# Reading an antibody interface on ThiS

The target is ThiS, a small sulfur-carrier protein of thiamine biosynthesis, here from Verrucomicrobiota. The binder is an antibody Fv with a heavy and a light chain.

Target sequence: MAAKVIVFMNGKARQVNSDRTVMEIVGEMKLEPSSVLVERNGEALLRQEWGEKKVEHGDRLEFVKVVAGG

Starting antibody: VH: QVQLVESGGGLIQPGGSLRLSCAVSGFTVSANAMTWVRQAPGKGLEWVSVIRDDGDTDYADSVVGRFTISRDNSKNTLYLQMNSLRAEDTAVYYCASLVEFDSGNSYFVYWGQGTLVTVSS VL: DIQMTQSPSTLSASVGDRVTITCRASQSISKVLAWYQQKPGKAPKLLIYDASSLLSGVPSRFSGSGSGTEFTLTISSLQPDDFATYYCQQRYSSSPFTFGQGTKVDIK

The two are predicted to dock like this:
């Protein structure tokens, strides 16, 4: 059984399973993967890492929409 | 590291007013439902008020019309304005945050240390 | 409003004892019930949510059960760290968020 952990998504606290990947969280938030950047605990998380990176208790995830032409 | 720190408690006469603050670090006040819970000396816990992430507020019957919950998102701080204070309002006041669980239910996970309000002549 | 009644109000127990605390709701709250632990001078701490699920980091000697109107918190083998006051809380209604009156677990 995956442990239950609390993570912060753009500052909102949520309880989730620790087997959840960043890619799965992006999907649950209904965000287009190509249109967002992710910081984990203050560090940019490369898009190719999202499918493998599992959340940990206390993780701070910031999802920032990419502004085209910027 | 989540931290909630209440302040503003003290001794006040009946009929007076007091404003409590809850400074929050480690998460965003405006993104989460925030609550006040009080505990009279030697007594149990009593929910006082909630402000939800959409700004909707609600109050216990014992305080409605006298207390106002609010927040300042730029300071990441929750407030409780207490007016027309009575002896029965004497309590330790805690701020607490709700966390939504996968079941869809929410529970009080993060609590401050509490601040004492004493209403006495 | 949904009333929550705990029993007993106090109990005395020794290290190693099995402790059971009961919480009764005035109407069905399904499984939307939490248990909190509070030590003197400290804020409450969530132990159990959804009646029977342990929060991460809570010792496995704690367990919860029940649904509807009858709920129990059990400590299988009481430890020194477990002497505290325990509160149940219903979260079924959107407000008020009613607590039980508390159960103090004292050293015998």
């Amino acid at each position: 059984m995956a442990a239950k952990v609390i993570v912060f998504m753009n500052g909102k606290a949520r309880q989730v399973n620790s087997d959840r990947t960043v890619m799965e969280i992006v999907g649950e938030m209904k965000l287009e993967p190509s249109s967002v950047l992710v910081e984990r605990n203050g560090e940019a998380l490369l898009r190719q890492e999202w499918g493998e990176k599992k959340v940990e208790h206390g993780d701070r995830l910031e999802f920032v929409k990419v502004v085209a032409g910027g | 590291q989540v931290q909630l720190v209440e302040s503003g408690g003290g001794l006040i006469q009946p009929g007076g007013s007091l404003r409590l603050s809850c400074a929050v670090s480690g998460f965003t006040v405006s993104a989460n439902a925030m609550t006040w819970v009080r505990q009279a000396p030697g007594k149990g816990l009593e929910w006082v008020s909630v402000i939800r992430d959409d700004g909707d507020t609600d109050y216990a019957d014992s305080v409605v019309g006298r207390f106002t919950i609010s927040r300042d998102n730029s300071k990441n701080t929750l407030y409780l304005q207490m007016n027309s204070l009575r002896a029965e309002d004497t309590a330790v006041y805690y701020c607490a945050s709700l966390v939504e669980f996968d079941s869809g239910n929410s529970y009080f996970v993060y609590w401050g240390q509490g601040t004492l309000v004493t209403v006495s002549s | 409003d949904i009333q929550m009644t705990q029993s007993p109000s106090t109990l005395s127990a020794s290290v190693g004892d099995r402790v059971t605390i009961t919480c009764r709701a005035s109407q069905s709250i399904s499984k939307v019930l939490a248990w909190y632990q509070q030590k003197p001078g400290k804020a409450p701490k969530l132990l159990i949510y959804d009646a029977s699920s342990l929060l991460s980091g809570v010792p496995s000697r704690f367990s919860g059960s029940g649904s509807g109107t009858e709920f129990t918190l059990t400590i299988s083998s009481l430890q020194p760290d477990d002497f505290a006051t325990y509160y149940c809380q219903q979260r079924y209604s959107s407000s008020p968020f009613t607590f039980g009156q508390g159960t103090k677990v004292d050293i015998k």

The site lies mostly on the target's strands. It offers a hydrophobic patch at Ile6 and Phe8, a loop at Gly11, and a stretch from Lys12 to Gln15 rich in charged and polar groups. At the start, the heavy-chain loops CDR-H1 and CDR-H3 cover most of it, while CDR-H2 reaches Lys12.

Numbering runs sequentially along each chain, without an antibody numbering scheme. Residues marked heavy or light are the antibody's; the rest are the target's. Each mutant is built on, and compared with, the best design so far, called the parent. Every structure and change in binding here is computed, not measured.

## The heavy-chain loops on the strands

Should we worry that heavy A31G with V99I might wreck binding?

Prediction: Yes, binding worsens. In the parent, heavy Ala31 rests against Lys12 and hydrogen-bonds to it through the backbone, while heavy Val99 nestles among Ile6, Ala13 and Arg14. The mutant cannot be placed reliably on the target. Glycine may loosen CDR-H1, or isoleucine may crowd its neighbours, but the pair cannot tell us which. We keep the starting design.

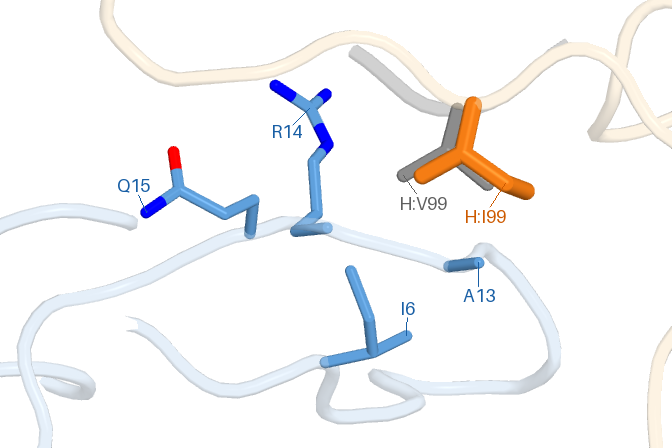
Heavy V99I beside Ile6, Ala13, Arg14 and Gln15, with the old side chain gray, the new one orange and target residues blue. Dashes in these pictures mark polar contacts in a single prediction; only those that persist from model to model count as bonds in the text.

True or false: would heavy G26E with Y110R cost the antibody some binding?

Prediction: True, some binding is lost. Heavy Gly26 makes a backbone hydrogen bond to Arg60, and heavy Tyr110 lies on Ile6 and Phe8. Glutamate might seem a natural partner for Arg60, but no dependable bound structure emerges to show such a pairing. Arginine on a hydrophobic patch is a plausible culprit, though it is not tested alone.

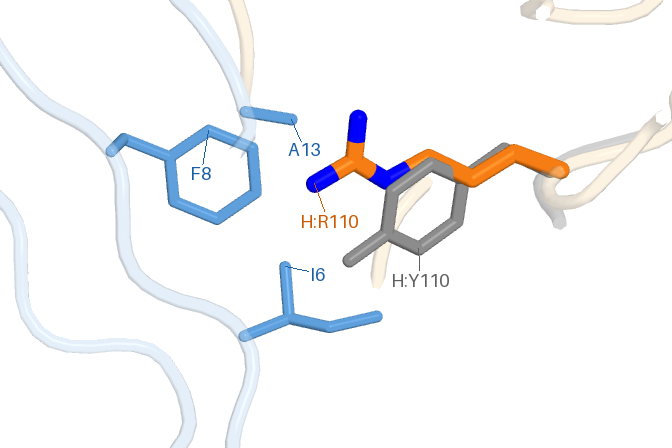
Heavy Y110R, with the mutant laid onto the parent's pose, near Ile6, Phe8 and Ala13.

How, do heavy F101S and D102N change binding?

Prediction: They erode it. Both CDR-H3 residues meet Gln15, heavy Phe101 with its ring and heavy Asp102 through a backbone hydrogen bond. The mutant gives up an aromatic surface and a negative charge on a basic face of the target. Either loss could matter, and its position on the target is too uncertain to say more.

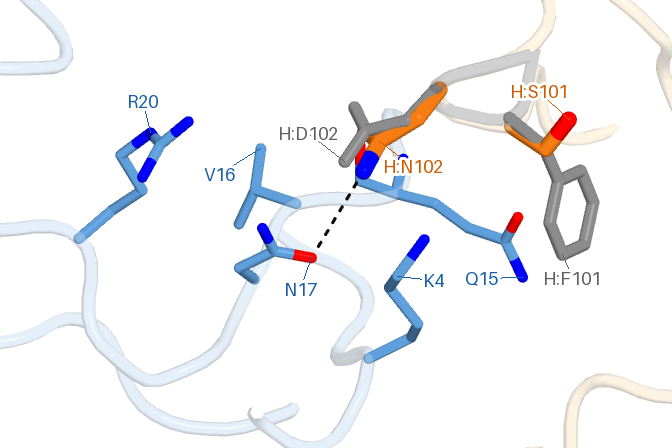
Heavy F101S and D102N near Gln15, Val16, Asn17 and Arg20.

Now a basic question: what do heavy F27Y and A31F do to affinity?

Prediction: They reduce it. Heavy Phe27 leans on Phe8, and tyrosine adds only a hydroxyl to that ring. Replacing heavy Ala31 is more drastic, putting a whole ring where a methyl group meets Lys12. Crowding there is a reasonable guess, but the model finds no clear binding arrangement to check it against.

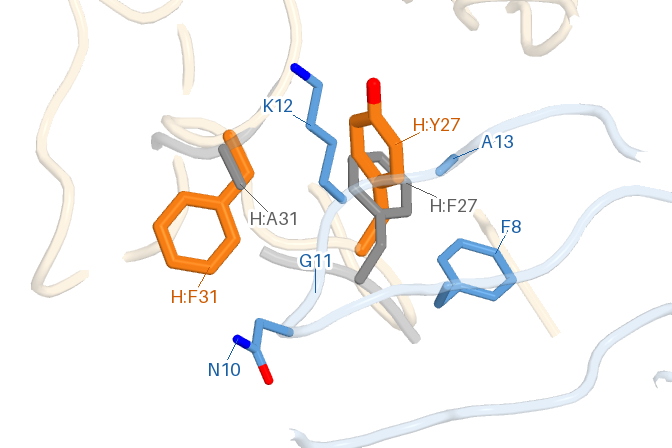
Heavy F27Y and A31F beside Phe8, Gly11, Lys12 and Ala13.

Does heavy D53E with Y110F raise, lower or preserve binding?

Prediction: It raises it. Heavy Glu53 keeps the salt bridge that aspartate makes with Lys12, and heavy Phe110 covers Ile6 and Phe8 as tyrosine does. Elsewhere, light Tyr49 gains a hydrogen bond to Gln15. A longer acid may reach the lysine more comfortably, and a ring without a hydroxyl may suit the greasy patch, but neither mutation can claim the credit alone. Both pass into the new parent.

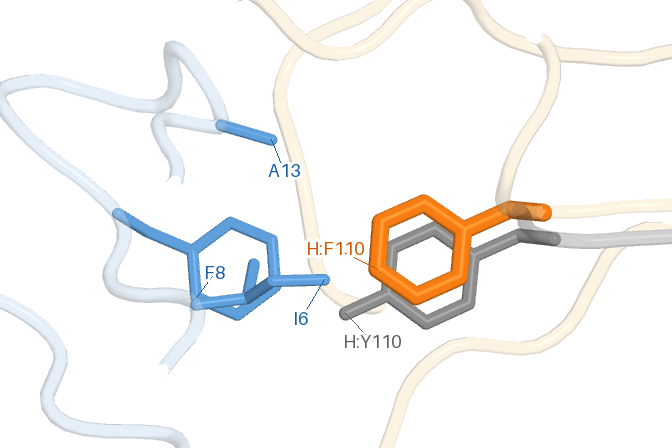
Heavy Y110F against Ile6, Phe8 and Ala13.

## CDR-H1 and CDR-H2 around Phe8 and Lys12

Is binding gained or reduced with heavy G26K and A31P?

Prediction: Reduced, and severely. In the parent, the backbone of heavy Gly26 bonds to Arg60 and heavy Ala31 touches Lys12. Lysine brings a positive charge toward that arginine, while proline constrains the loop and removes a backbone NH. Either could explain why the mutant finds no convincing seat on the target.

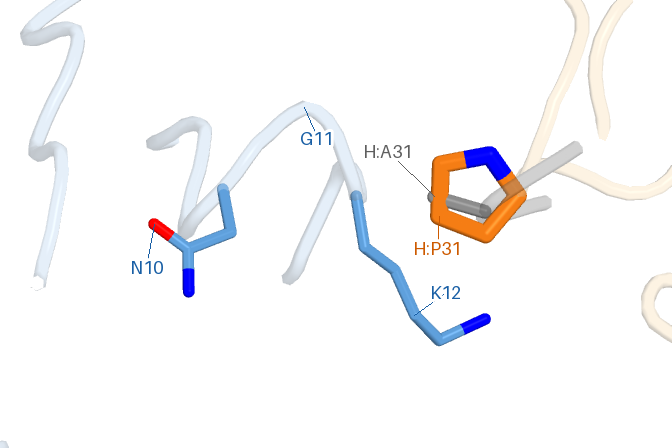
Heavy A31P beside Asn10, Gly11 and Lys12.

Is there reason to fear that heavy E53Y might ruin binding?

Prediction: Yes, binding becomes far worse. This single mutation removes the acid that pairs with Lys12, and the complex can no longer be modelled with assurance. Aspartate and glutamate both form the salt bridge, whereas tyrosine is neutral and bulky. We can infer that this position needs the charge, the smaller size, or both.

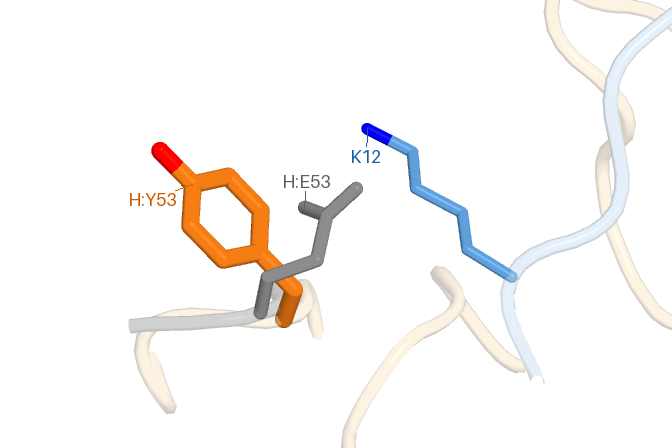
Heavy E53Y next to Lys12.

True or false: would heavy F27H with N32I give up some binding?

Prediction: True, a great deal is lost. Heavy Asn32 hydrogen-bonds to the backbone of Gly11 and Ala13 and lies against Lys12. An isoleucine side chain cannot make those bonds. Histidine, meanwhile, offers Phe8 a smaller, more polar ring than heavy Phe27 does. No trustworthy complex results, and the blame may be shared.

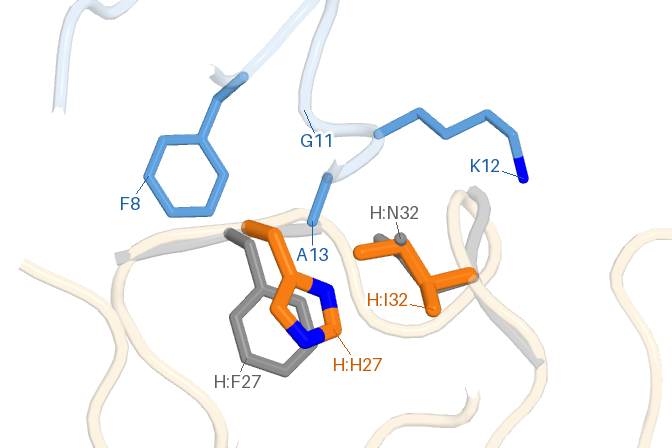
Heavy F27H and N32I, with the mutant laid onto the parent's pose, near Phe8, Gly11, Lys12 and Ala13.

Briefly, how do heavy G26Y and F27Y change binding?

Prediction: They leave it about as it is. Heavy Tyr26 retains the bond to Arg60, which uses the backbone and so need not depend on glycine. Heavy Tyr27 still meets Phe8 and now reaches Ala13. Heavy Glu100 gains salt bridges to Lys12 and Arg14, while heavy Thr28 loses its backbone bond to Gly11, so gains and losses may cancel.

Tolerance of F27Y here points toward A31F as the trouble in the earlier pair, although the parent has changed since. With no clear gain, neither tyrosine is kept.

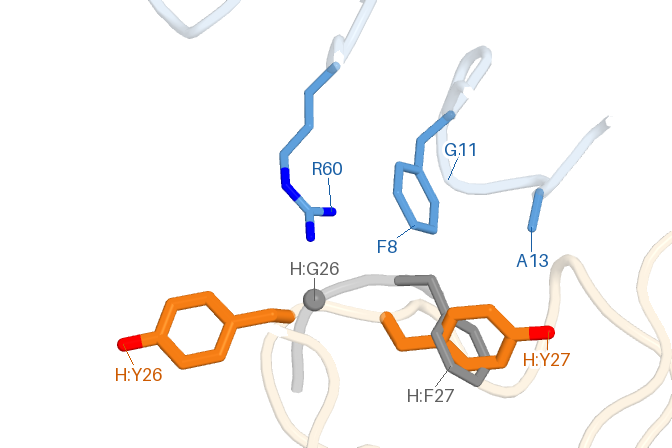
Heavy G26Y and F27Y near Phe8, Gly11, Ala13 and Arg60.

## CDR-H3 along Ala13 to Gln15

Another simple question: what does heavy V99F do to affinity?

Prediction: It reduces it sharply. Heavy Val99 fits against Ala13 and Arg14, right beside the backbone pairing between heavy Glu100 and Gln15. With phenylalanine, the antibody has no well-defined place on the target. Both side chains are hydrophobic, so the likely problem is a ring too large for the space.

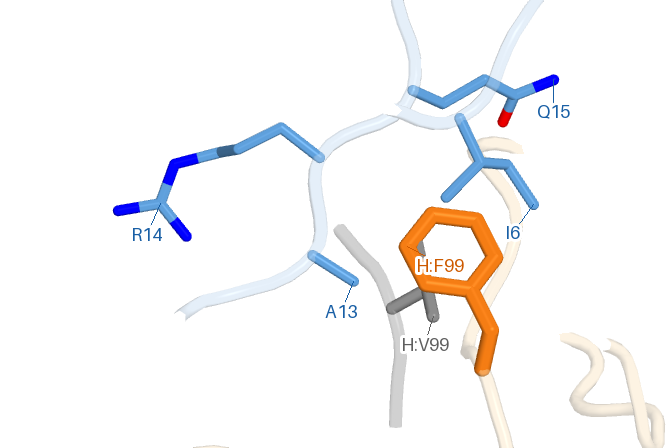
Heavy V99F among Ile6, Ala13, Arg14 and Gln15.

Does heavy E100Q raise, lower or preserve binding?

Prediction: It roughly preserves it. Heavy Gln100 keeps the backbone-to-backbone hydrogen bond with Gln15, though it no longer leans on Arg14, and light Tyr49 loses its own bond to Gln15. This suggests that the main chain matters more here than the charge. The parent retains glutamate.

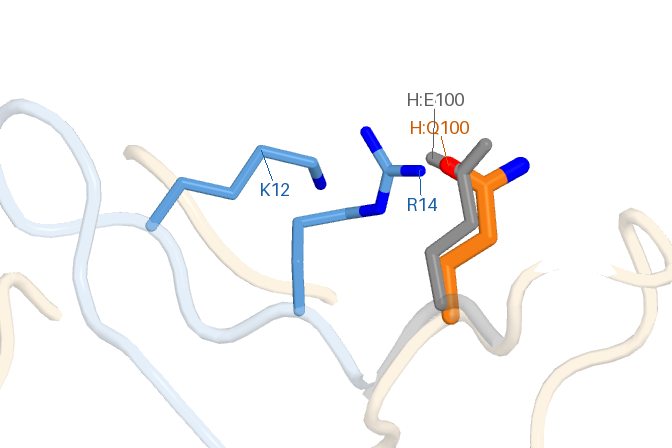
Heavy E100Q near Lys12 and Arg14.

## The light chain beside Lys4 and Gln15

Is binding gained or reduced with light Y49F and L55Q?

Prediction: Gained. Light Tyr49, a framework residue, hydrogen-bonds to Gln15 in the parent, while light Leu55 in CDR-L2 makes no lasting contact. In the mutant, light Gln55 takes over the bond to Gln15 and light Phe49 settles against Lys4, whose long hydrocarbon stem can suit a ring.

CDR-H3 adjusts too: heavy Val99 now touches Gln15, and heavy Asp102 trades its backbone bond to Gln15 for contact with Val16. The benefit may come from dividing polar and nonpolar jobs between two residues, but it belongs to the pair. Both are carried forward.

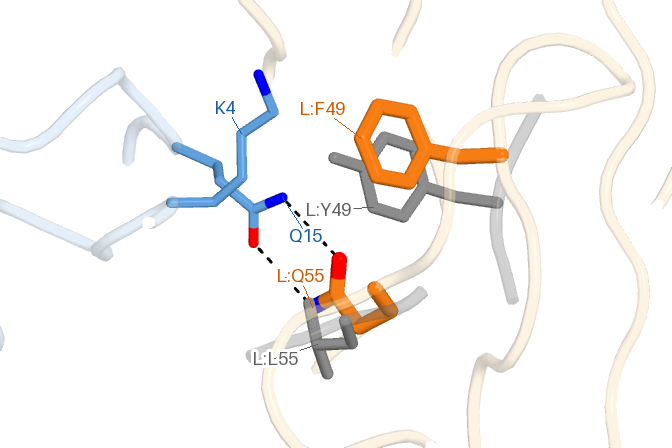
Light Y49F and L55Q beside Lys4 and Gln15.

Should we be worried that light S56P might wreck binding?

Prediction: No, it should enhance it. Light Ser56 hydrogen-bonds to the backbone of Lys4; proline gives up that bond and rests against the residue instead. Heavy Glu100 also regains contact with Arg14. An exposed hydrogen bond competes with water and may be worth less than a snug nonpolar fit, and proline may also steady CDR-L2. This mutant becomes the parent.

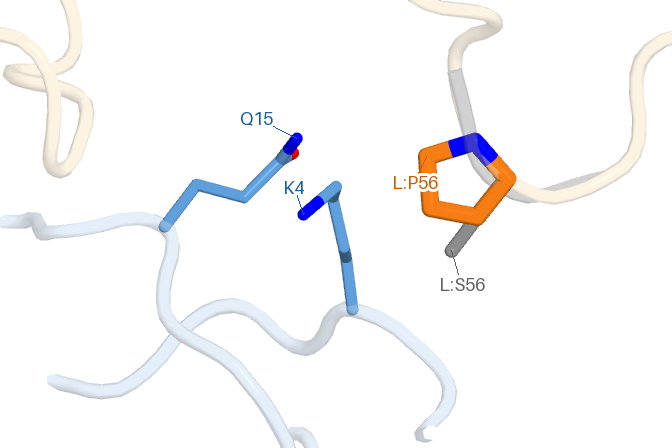
Light S56P near Lys4 and Gln15.

True or false: would light F49Q cost some binding?

Prediction: True, binding is weakened. Where light Phe49 lies against Lys4, glutamine only grazes Lys4 and Gln15. Heavy Val99 also loses contact with Gln15, heavy Glu100 with Arg14, and heavy Asp102 with Val16. The ring therefore seems both to touch the target and to help seat CDR-H3. Phenylalanine stays.

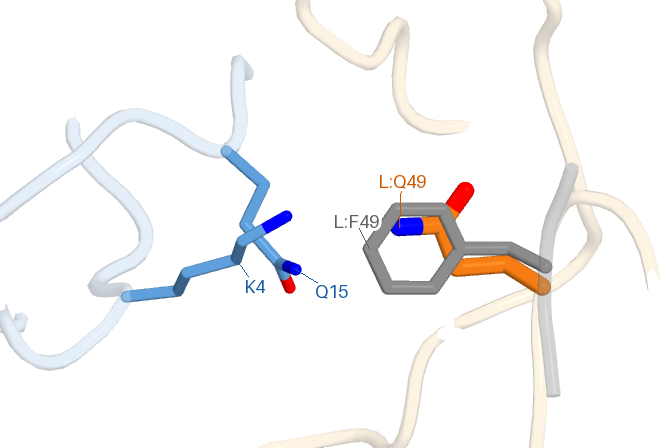
Light F49Q near Lys4 and Gln15.

## CDR-H3 from Ile6 to Arg20

In short, how does heavy V99Y change binding?

Prediction: It erodes it badly. Heavy Val99 now contacts Ala13, Arg14 and Gln15, and tyrosine leaves the model without a credible docking. As with phenylalanine, the ring is probably too big, and adding a hydroxyl offers no rescue.

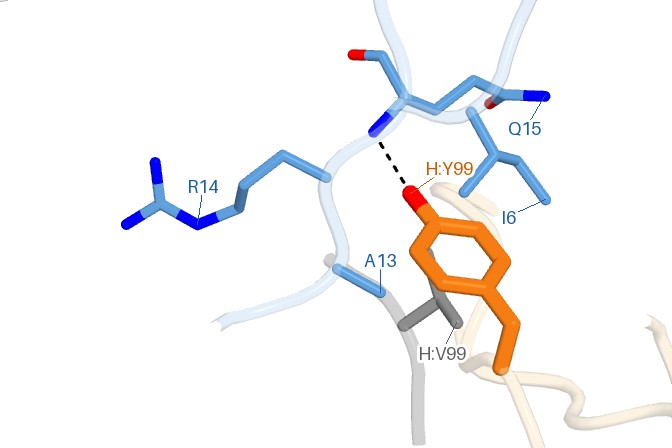
Heavy V99Y among Ile6, Ala13, Arg14 and Gln15.

Back to basics: what do heavy V99G and F110K do to affinity?

Prediction: They reduce it greatly. Glycine removes the side chain that heavy Val99 sets against Ala13 through Gln15. Lysine replaces the ring of heavy Phe110 with a charge beside Ile6 and Phe8. The bound arrangement is unresolved, and we cannot separate the two effects, though the result echoes the pair containing Y110R.

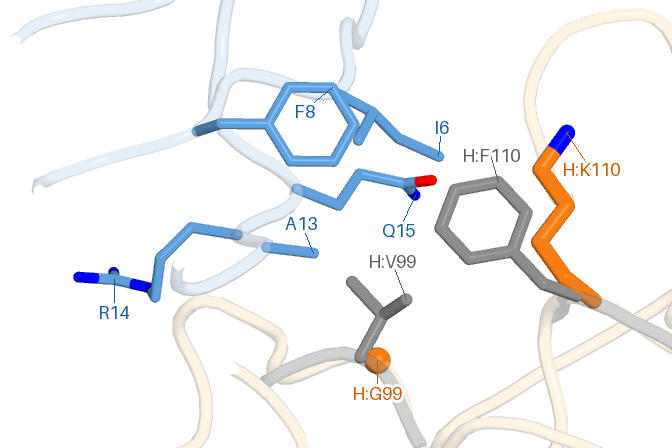
Heavy V99G and F110K, with the mutant laid onto the parent's pose, near Ile6, Phe8, Ala13, Arg14 and Gln15.

Does heavy D102S with V109E raise, lower or preserve binding?

Prediction: It lowers it by a wide margin. In this parent, heavy Asp102 forms salt bridges with Arg14 and Arg20 and touches Val16, despite the like charge of Glu28 nearby. Serine loses all this and merely brushes Gln15. Position 109 of the heavy chain hardly reaches Ile6 with either side chain, and a new contact between light Phe49 and Gln15 does not compensate. The lost salt bridges are the likeliest cause, though glutamate near a hydrophobic patch may also hurt. The parent stands.

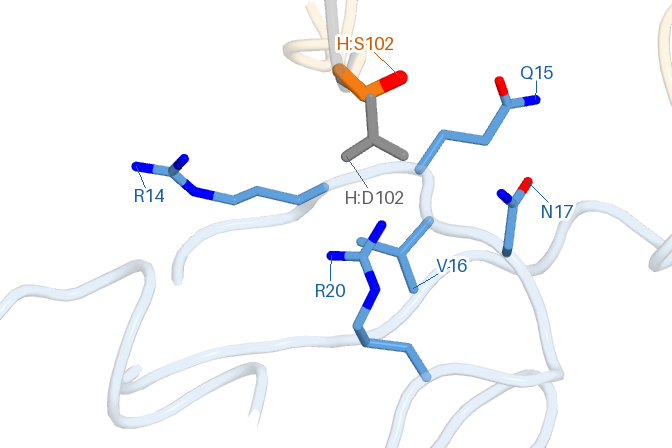
Heavy D102S near Arg14, Gln15, Val16 and Arg20.

## What ThiS asks of a binder

The best design carries heavy D53E and Y110F with light Y49F, L55Q and S56P. It is predicted to bind far better than the start, although its modelled interface is only moderately certain.

Final antibody: VH: QVQLVESGGGLIQPGGSLRLSCAVSGFTVSANAMTWVRQAPGKGLEWVSVIREDGDTDYADSVVGRFTISRDNSKNTLYLQMNSLRAEDTAVYYCASLVEFDSGNSYFVFWGQGTLVTVSS VL: DIQMTQSPSTLSASVGDRVTITCRASQSISKVLAWYQQKPGKAPKLLIFDASSLQPGVPSRFSGSGSGTEFTLTISSLQPDDFATYYCQQRYSSSPFTFGQGTKVDIK

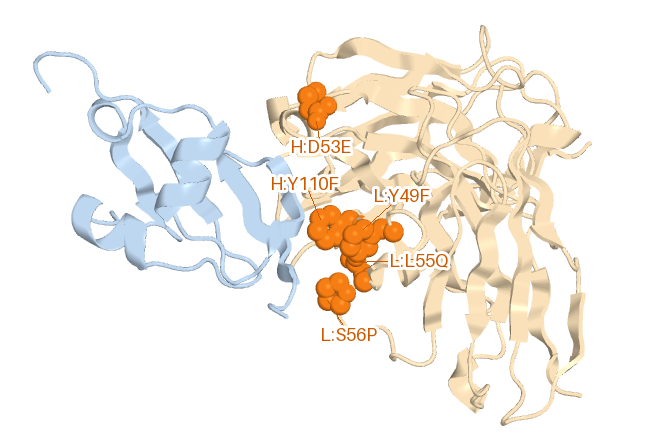
The whole final complex, with the target pale blue, the antibody pale orange and side chains that differ from the start shown as orange spheres.

The predictions favor acids facing the target's basic residues: heavy Glu53 at Lys12 and, less directly tested, heavy Asp102 at Arg14 and Arg20. They favor aromatic rings at heavy 27 and 110 over Ile6 and Phe8, and a compact valine at heavy 99. Heavy Ala31 and Asn32 are best left beside Gly11 to Ala13, though they change only in pairs. Heavy 26 and 100 bond through the backbone and tolerate some substitution. On the light chain, the preference is for Phe49 and Pro56 against Lys4, with Gln55 bonding to Gln15.

The clearest things to avoid are aromatic rings at heavy 99, tyrosine at heavy 53 and glutamine in place of the ring at light 49. The paired mutations also caution against a positive charge at heavy 110 and against stripping the acid from heavy 102.